The surface this nanobody covered was a mostly helical patch on an antibiotic biosynthesis monooxygenase from Epibacterium ulvae. Its helices and adjoining loops offered greasy side chains, exposed backbone and a few charges around the edges. The structures and outcomes described here were all computed, and no binding was measured in an experiment.

Target sequence: MVKEAAIISLFPVEEFFGELLTLIESMLDKTRTFEGCEQACLMRSDDPAEVVIFTLWSSAEAYQTYVDWRIESGGLLTVQGMIEQDIKIKSYQVVA

Starting nanobody, 112 residues: EVQLVESGGGLVQAGGSLRLSCVASGITIKDDALAWYRQPPGNERDWVATIFNDKTRYADSVKGRFTVSRDNAKNTLYLQMNSLEPEDTATYYCWDPFREIWGQGTLVTVSS

Computed backbone of the complex, before any changes:
């Protein structure tokens, strides 16, 4: 079974950096309950400010099921007030 | 049961003002992230303003005209809208991102 990884990059406004991390951490609790979710890591970089979410899924189908649910719930709108650029999302097939 | 209920929408002339309310029940909002969104007719919901703790942020299109605030004693989020323009016509929604709940919306129509 080919695993799927997803990387989400968020570019927080400085005054909401901590608040964004708190909110994303809460959202990842739900993400980790989805069938096929194997890892969820919340990462940060300073200078420039960036929040990165890495998730690992047992299959592309498991990832797509989660994405569909997140879109239907409106969860992608959750962070718009705390970021200064559009969210960047990319998925990858795991090779090794 | 957690609910968000918006009110205060209506018809107003361009240049006018309205104050929207979002009353929360089943939760205490003083420590929450809360936001206002709006959905113009035939379009997607757009972010308007966010309050988290004592920090606020506004979409560029509403800066200087709209003010978000909350009254903890009334468990209510407000949106004061001044200098309204026809482009502000939309259904306005209150949003709690932690609990992932929307209010039902309140319609604002700004006539020229």
């Amino acid at each position: 079974m080919v695993k799927e990884a997803a990387i989400i990059s968020l570019f927080p406004v400085e005054e909401f950096f901590g608040e964004l991390l708190t909110l994303i951490e809460s959202m990842l609790d739900k993400t980790r309950t989805f069938e096929g979710c194997e890892q969820a890591c919340l990462m940060r970089s300073d200078d420039p400010a960036e929040v990165v979410i890495f998730t690992l899924w047992s299959s592309a189908e498991a990832y797509q099921t989660y994405v569909d649910w997140r879109i239907e719930s409106g969860g992608l709108l959750t962070v718009q007030g705390m970021i200064e650029q559009d969210i960047k999302i990319k998925s990858y097939q795991v090779v090794a | 049961e957690v609910q968000l209920v918006e009110s205060g929408g209506g018809l107003v002339q361009a240049g006018g003002s309205l104050r929207l309310s979002c009353v929360a029940s089943g939760i205490t909002i003083k420590d929450d992230a809360l936001a206002w969104y709006r959905q113009p007719p035939g379009n997607e919901r757009d972010w308007v303003a966010t309050i988290f703790n004592d920090k606020t942020r506004y979409a560029d299109s509403v800066k200087g005209r709209f003010t978000v605030s909350r009254d903890n004693a009334k468990n209510t989020l407000y949106l004061q809208m001044n200098s309204l323009e026809p482009e502000d016509t939309a259904t306005y929604y209150c949003w709690d991102p932690f609990r992932e709940i929307w209010g039902q919306g309140t319609l604002v129509t700004v006539s020229s």

Numbering runs sequentially along each chain, without an antibody scheme. At the start, the binder's CDR2 loop lay against target Val13, Glu15, Phe16, Glu19 and the stretch from Gly81 to Ile83. CDR3 reached target Thr22, Leu23, Ser26, Arg70 and Thr78, while framework residues met Leu77, Gln80 and Gly81. Each trial modified the best design so far, called the parent sequence, and was compared with it.

Trial 1 paired F52Y with R99E. In CDR2, Phe52 rested on target Phe16, Glu19 and Met82, while Arg99 in CDR3 had no lasting contact. Predicted affinity increased, and both replacements entered the parent sequence. Tyr52 kept the same partners, Glu99 stayed off the target, and binder Lys55 lost its packing against Glu19. These contacts did not explain the gain or assign it to either replacement.

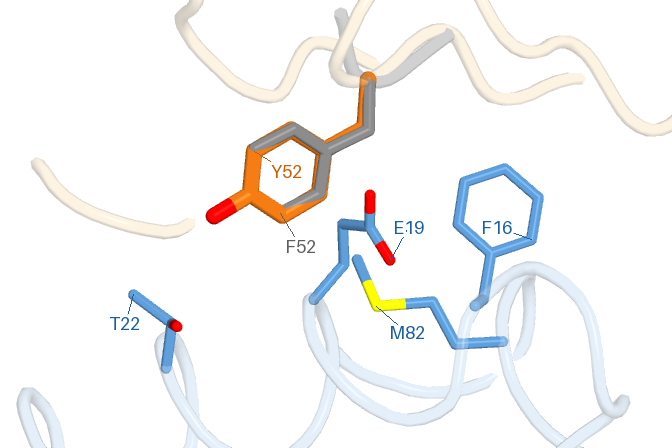
F52Y beside target Phe16, Glu19 and Met82, with the old side chain gray, the new one orange and target residues blue. The close-ups each come from a single predicted structure, whose polar contacts are dashed; the discussion ignores those that don't recur across predictions.

Trial 2 made R57K in CDR2, where the arginine lay against target Val13 and Phe16 and hydrogen-bonded to the backbone of Gly81 and Ile83. The result was a far poorer predicted binder, with no reliable placement on the target. Lysine keeps the positive charge, so the missing ingredient was probably arginine's flat guanidinium group, which can reach several backbone oxygens at once.

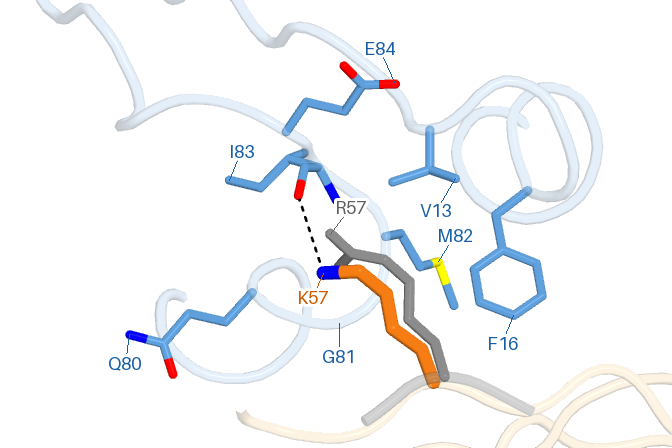
R57K near target Val13, Phe16, Gly81 and Ile83.

Trial 3 combined I29L and P97L. Ile29 in CDR1 made no steady contact, and Pro97 in CDR3 sat on target Leu23 and Thr78. This design was superior by the score and became the parent sequence. Leu29 remained out of contact, Leu97 took over proline's partners, and binder Trp95 gained packing on Gly74 and a hydrogen bond to Thr78. Leucine may have filled the greasy spot better, though neither replacement was tested alone.

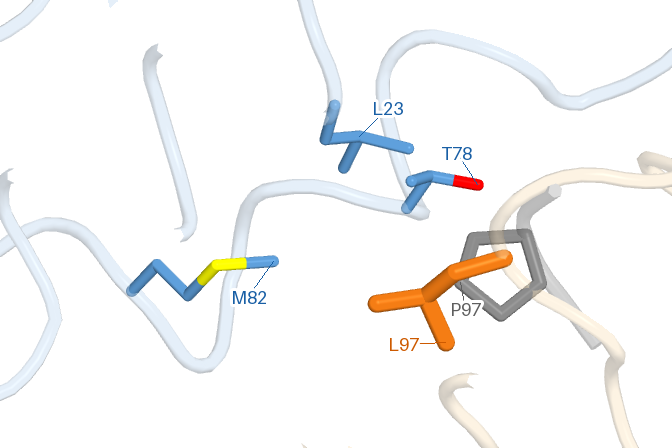
P97L with target Leu23, Thr78 and Met82.

In trial 4, Y52F came with F98V. Tyr52 touched target Phe16, Glu19 and Met82, and Phe98 in CDR3 spread over Thr22, Leu23 and Ser26, its backbone hydrogen-bonded to target Lys30. Predicted affinity decreased. Phe52 retained the tyrosine's contacts, but Val98 only grazed Leu23 and Ser26. The lost coverage of the helix was the likelier cause, although removing the hydroxyl at 52 could have contributed.

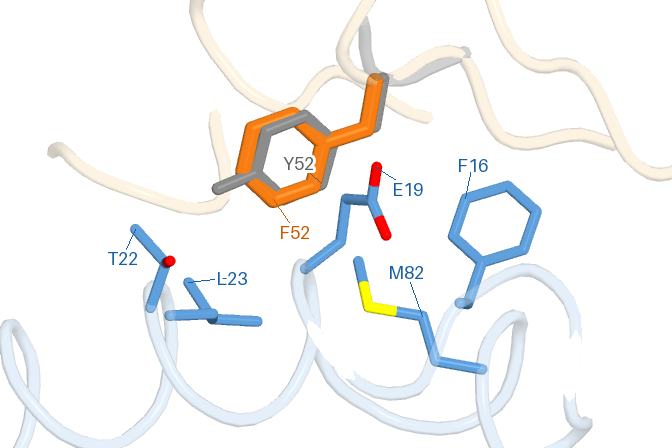
Y52F next to target Phe16, Glu19 and Met82.

Trial 5 introduced Y52K and R57L, replacing the ring over target Phe16, Glu19 and Met82 and the arginine that touched Val13, Phe16 and Gly81. By the score it was far inferior, and the complex could not be modelled with confidence. Leucine's side chain cannot hydrogen-bond to Gly81, and lysine lacks a ring to lay on Met82, so either change could have been responsible.

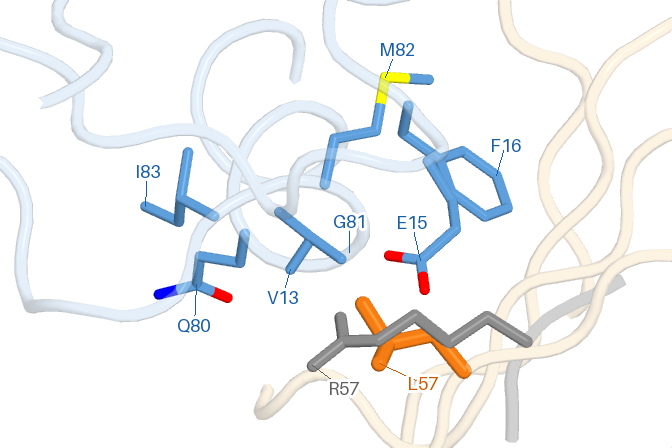
R57L among target Val13, Phe16 and Gly81.

Trial 6 joined R57G to E100Q. Arg57 held the target backbone at Gly81, while Glu100 in CDR3 formed salt bridges with target Lys30 and Arg70. Predicted affinity fell steeply, and no dependable binding arrangement emerged. Glycine has no side chain and glutamine no charge, so polar anchors in both loops were presumably lost together.

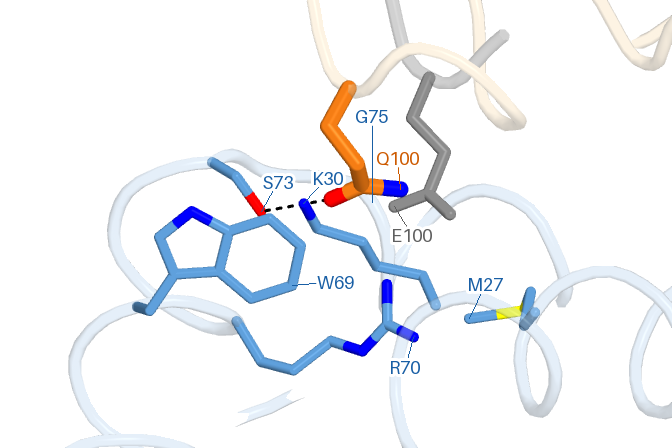
E100Q near target Lys30, Arg70 and Ser73.

Trial 7 tested T56N with F98L. Thr56 in CDR2 only brushed target Phe16, whereas Phe98 covered Thr22, Leu23 and Ser26. The pair gave a much poorer predicted binder. Asn56 still skimmed Phe16, but Leu98 held only Leu23. Binder Tyr52 also lost Phe16, and Trp95 lost its packing on Gly74 and its bond to Thr78, suggesting a disturbance that spread through both loops.

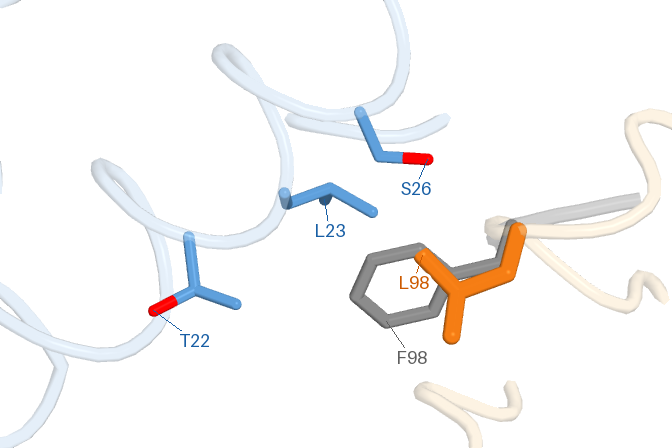
F98L against target Thr22, Leu23 and Ser26.

Trial 8 was the single replacement L97I, at the leucine resting on target Leu23 and Thr78. It proved inferior by the score. Isoleucine touched the same residues, but binder Trp95 slipped off Gly74. Isoleucine branches closer to the backbone than leucine does, which may have nudged CDR3 into a less comfortable fit.

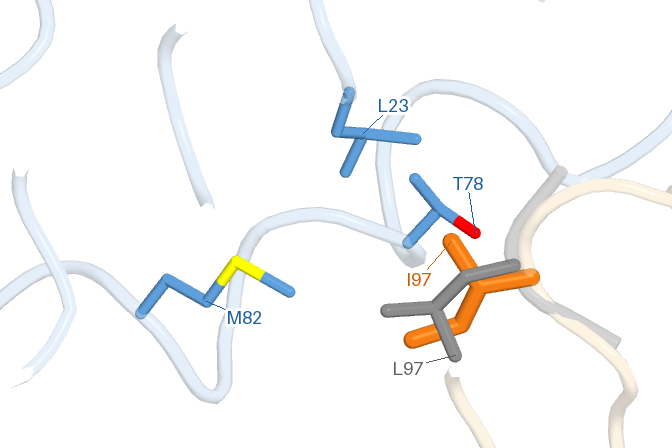
L97I beside target Leu23, Thr78 and Met82.

In trial 9, Y52R and E100W replaced the tyrosine on target Phe16, Glu19 and Met82 and the glutamate paired with target Lys30 and Arg70. Predicted affinity dropped sharply, leaving the binder's position uncertain. A charge over a partly greasy patch and a bulky neutral ring between positive residues were both plausible causes.

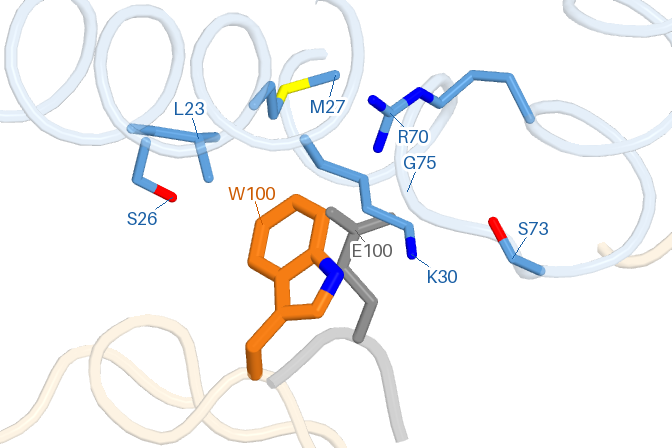
E100W near target Met27, Lys30 and Arg70.

Trial 10 made F98L alone, again replacing the ring over target Thr22, Leu23 and Ser26. This was a poorer predicted binder than the parent sequence. Leu98 kept only Leu23, and the backbone bond to target Lys30 disappeared, so being hydrophobic seemed insufficient without the ring's breadth. The loss was smaller than in trial 7, implying that T56N had added harm there.

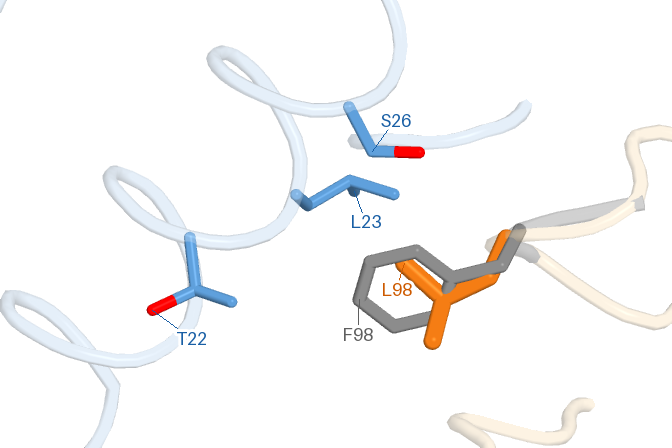
F98L alongside target Thr22, Leu23 and Ser26.

Trial 11 made W95Y in CDR3, where tryptophan packed against target Gly74 and Thr78 and hydrogen-bonded to the latter. Predicted affinity rose, and Tyr95 joined the parent sequence. Of those contacts, tyrosine kept only the packing on Thr78, but the binder's framework Tyr37 gained a hydrogen bond to that residue's backbone. The smaller ring may have let the framework settle closer.

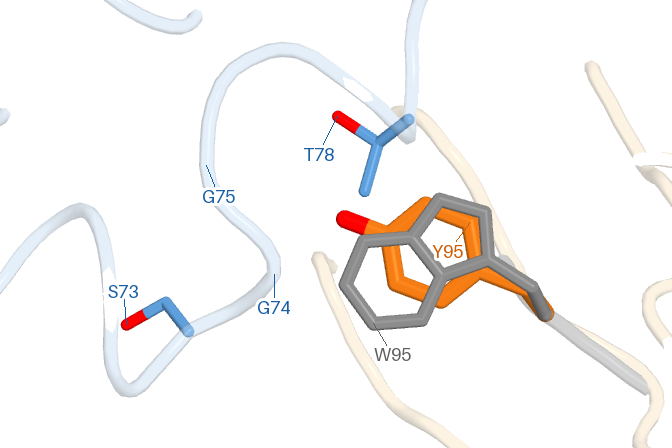
W95Y with target Gly74 and Thr78.

Trial 12 paired R57I with E100Q. Arg57 now bonded to the target backbone at Gln80, Gly81 and Ile83, and Glu100 still paired with target Lys30 and Arg70. The design was markedly inferior by the score and yielded no trustworthy model of the complex. Isoleucine might offer packing to Val13 and Phe16 but cannot supply those bonds, and any cost of neutralizing Glu100 could not be separated out.

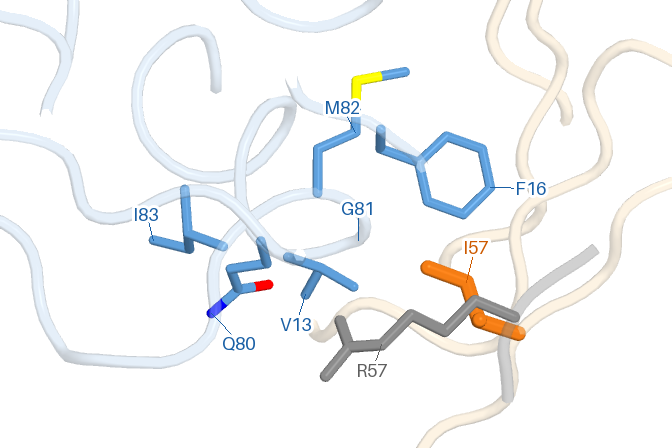
R57I near target Val13, Phe16, Gln80, Gly81 and Ile83.

Trial 13 combined Y52F and E100D. Tyr52 at this stage touched target Glu19 and Met82, and Glu100 had its salt bridges to target Lys30 and Arg70. Predicted affinity was essentially unchanged, so the parent sequence stayed. Phe52 added contact with Phe16, while the shorter Asp100 traded the salt bridges for hydrogen bonds to Ser73 and the Gly74 backbone. Binder Tyr37 lost its bond to Thr78, but Tyr95 gained one, Leu97 touched Thr78 and Arg45 met Leu77. The new contacts apparently compensated, suggesting that the salt bridges were replaceable.

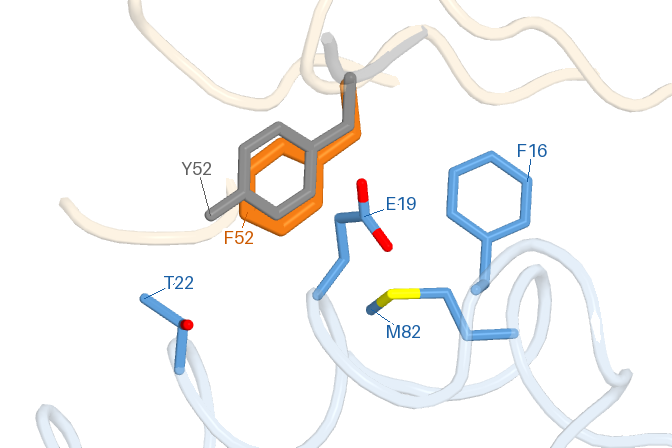
Y52F beside target Phe16, Glu19 and Met82.

Trial 14 made K30S at the binder's own Lys30, a CDR1 residue with no persistent target contact. It was about level by the score and was not kept. Serine also stayed clear of the target, which probably explains the indifference, although binder Arg45 picked up contact with Leu77.

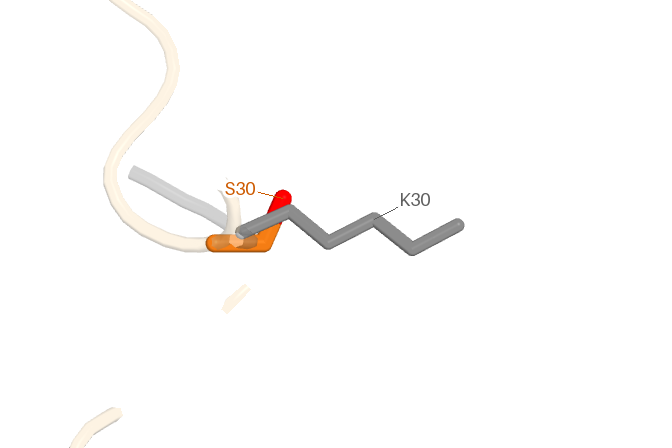
K30S in the binder, with no target residue near enough to draw.

Trial 15 brought together Y52E and E100Y, replacing the ring on target Glu19 and Met82 and the acid facing target Lys30 and Arg70. A far poorer predicted binder resulted, with no convincing docked structure. Glu52 would put a negative charge beside Glu19, and Tyr100 would remove one from a positive neighborhood, so both may have hurt.

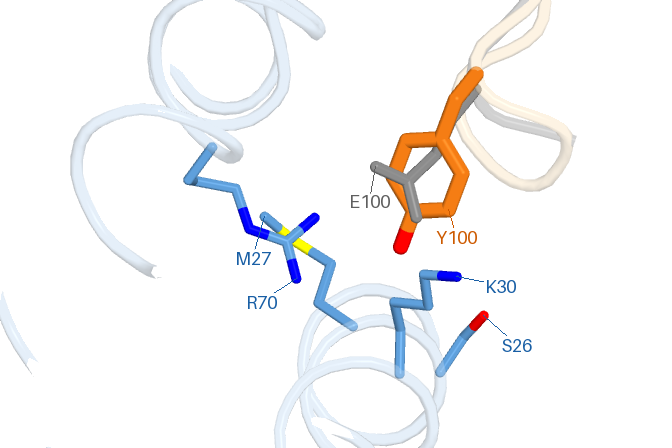
E100Y near target Ser26, Lys30 and Arg70.

Trial 16 tested Y52K with Y95S. Tyr52 lay on target Glu19 and Met82, and Tyr95 on Thr78. Predicted affinity decreased greatly. Lys52 touched only Glu19, and Ser95 made no stable contact. Binder Tyr37 lost its bond to Thr78, Leu97 left Leu23 and Phe98 left Ser26. New contacts from binder Arg45, Trp47 and Thr50 to Leu77, Gln80 and Phe16, respectively, evidently could not make up for removing both rings.

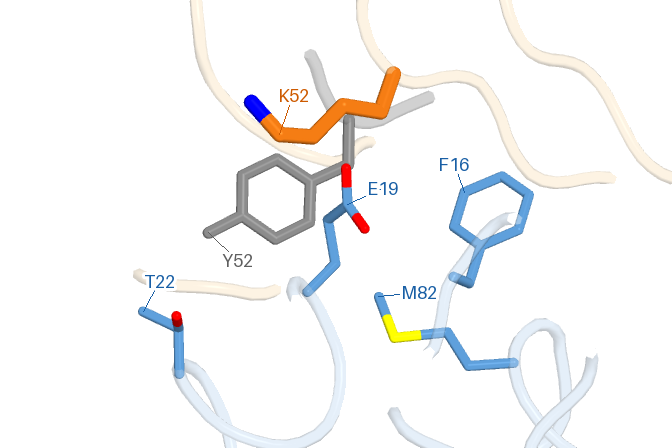
Y52K with target Phe16, Glu19 and Met82.

In trial 17, Y52F accompanied L97A, changing the tyrosine on target Glu19 and Met82 and the leucine on Leu23. The design came out inferior by the score. Phe52 added Phe16, and Ala97 still touched Leu23. Binder Tyr95 gained a bond to Thr78 as Tyr37 lost one, and Trp102 met Leu77. Since Y52F had been tolerated alongside E100D, alanine's smaller bulk was the likelier culprit.

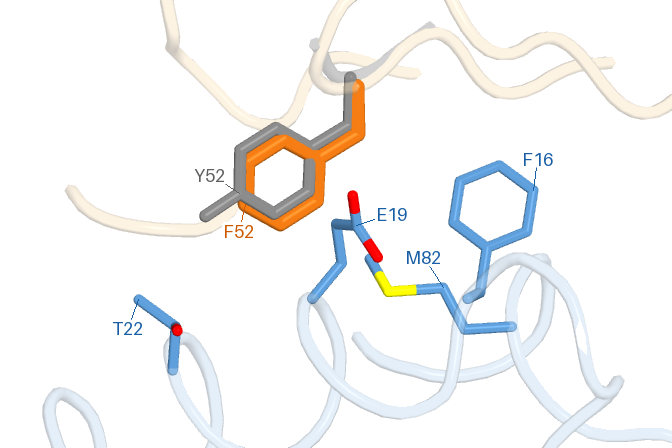
Y52F against target Phe16, Glu19 and Met82.

Trial 18 made Y95P and L97K, at the CDR3 residues resting on target Thr78 and Leu23, respectively. Predicted affinity plunged, and the binder could not be placed reliably. Proline removes the aromatic ring and restricts the backbone, while lysine brings a charge to a greasy spot, and either could have unsettled the loop.

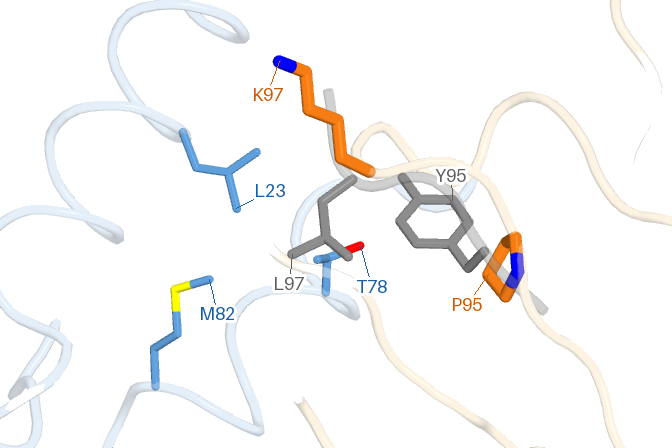
Y95P and L97K near target Leu23, Thr78 and Met82.

Trial 19 made D32E in CDR1, where the aspartate had no regular contact with the target. Predicted affinity barely moved, and the parent sequence was retained. Glu32 made no steady contact either, as might be expected of a conservative replacement outside the interface.

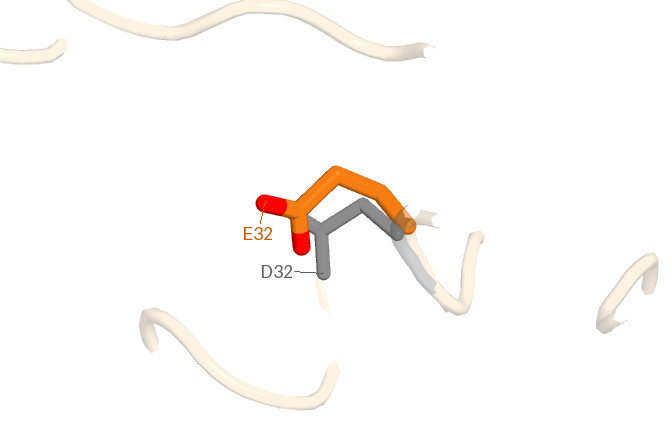
D32E, with no target residue close enough to be shown.

The best design overall came from trial 11 and carried I29L, F52Y, W95Y, P97L and R99E. It was a far better predicted binder than the starting nanobody, and its interface was modelled with confidence.

Final sequence: EVQLVESGGGLVQAGGSLRLSCVASGITLKDDALAWYRQPPGNERDWVATIYNDKTRYADSVKGRFTVSRDNAKNTLYLQMNSLEPEDTATYYCYDLFEEIWGQGTLVTVSS

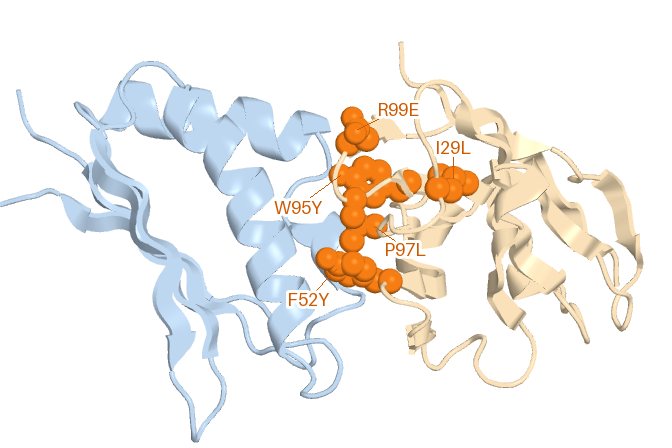
The whole final complex, with the target pale blue, the binder pale orange and side chains that differ from the start as orange spheres.

For this target, the predictions favored arginine at binder position 57, lying on Val13 and Phe16 and bonding to the backbone of Gln80, Gly81 and Ile83. Every design without it fared far worse, even the one with lysine alone. They also favored an aromatic ring at 52, tyrosine or phenylalanine, over target Glu19 and Met82. Charged residues there appeared only in much poorer predicted binders, though always with a second replacement.

In CDR3, the preferred set was tyrosine at 95 against target Thr78, leucine at 97 against Leu23, and phenylalanine at 98 across Thr22, Leu23 and Ser26. Position 100 seemed to suit an acid, either glutamate facing target Lys30 and Arg70 or aspartate reaching Ser73, though no replacement there was tested alone. Binder Tyr37 and Trp47 covered the target from Leu77 to Gly81, and Asn53 and Lys55 engaged Glu19, but these were never varied. The replacements at binder positions 30 and 32 made little difference.

The predictions argued against losing Arg57, shrinking the ring at 98, putting isoleucine or a very small side chain at 97, and probably placing charges on the greasy patches. Even close chemical relatives were often not interchangeable on this surface.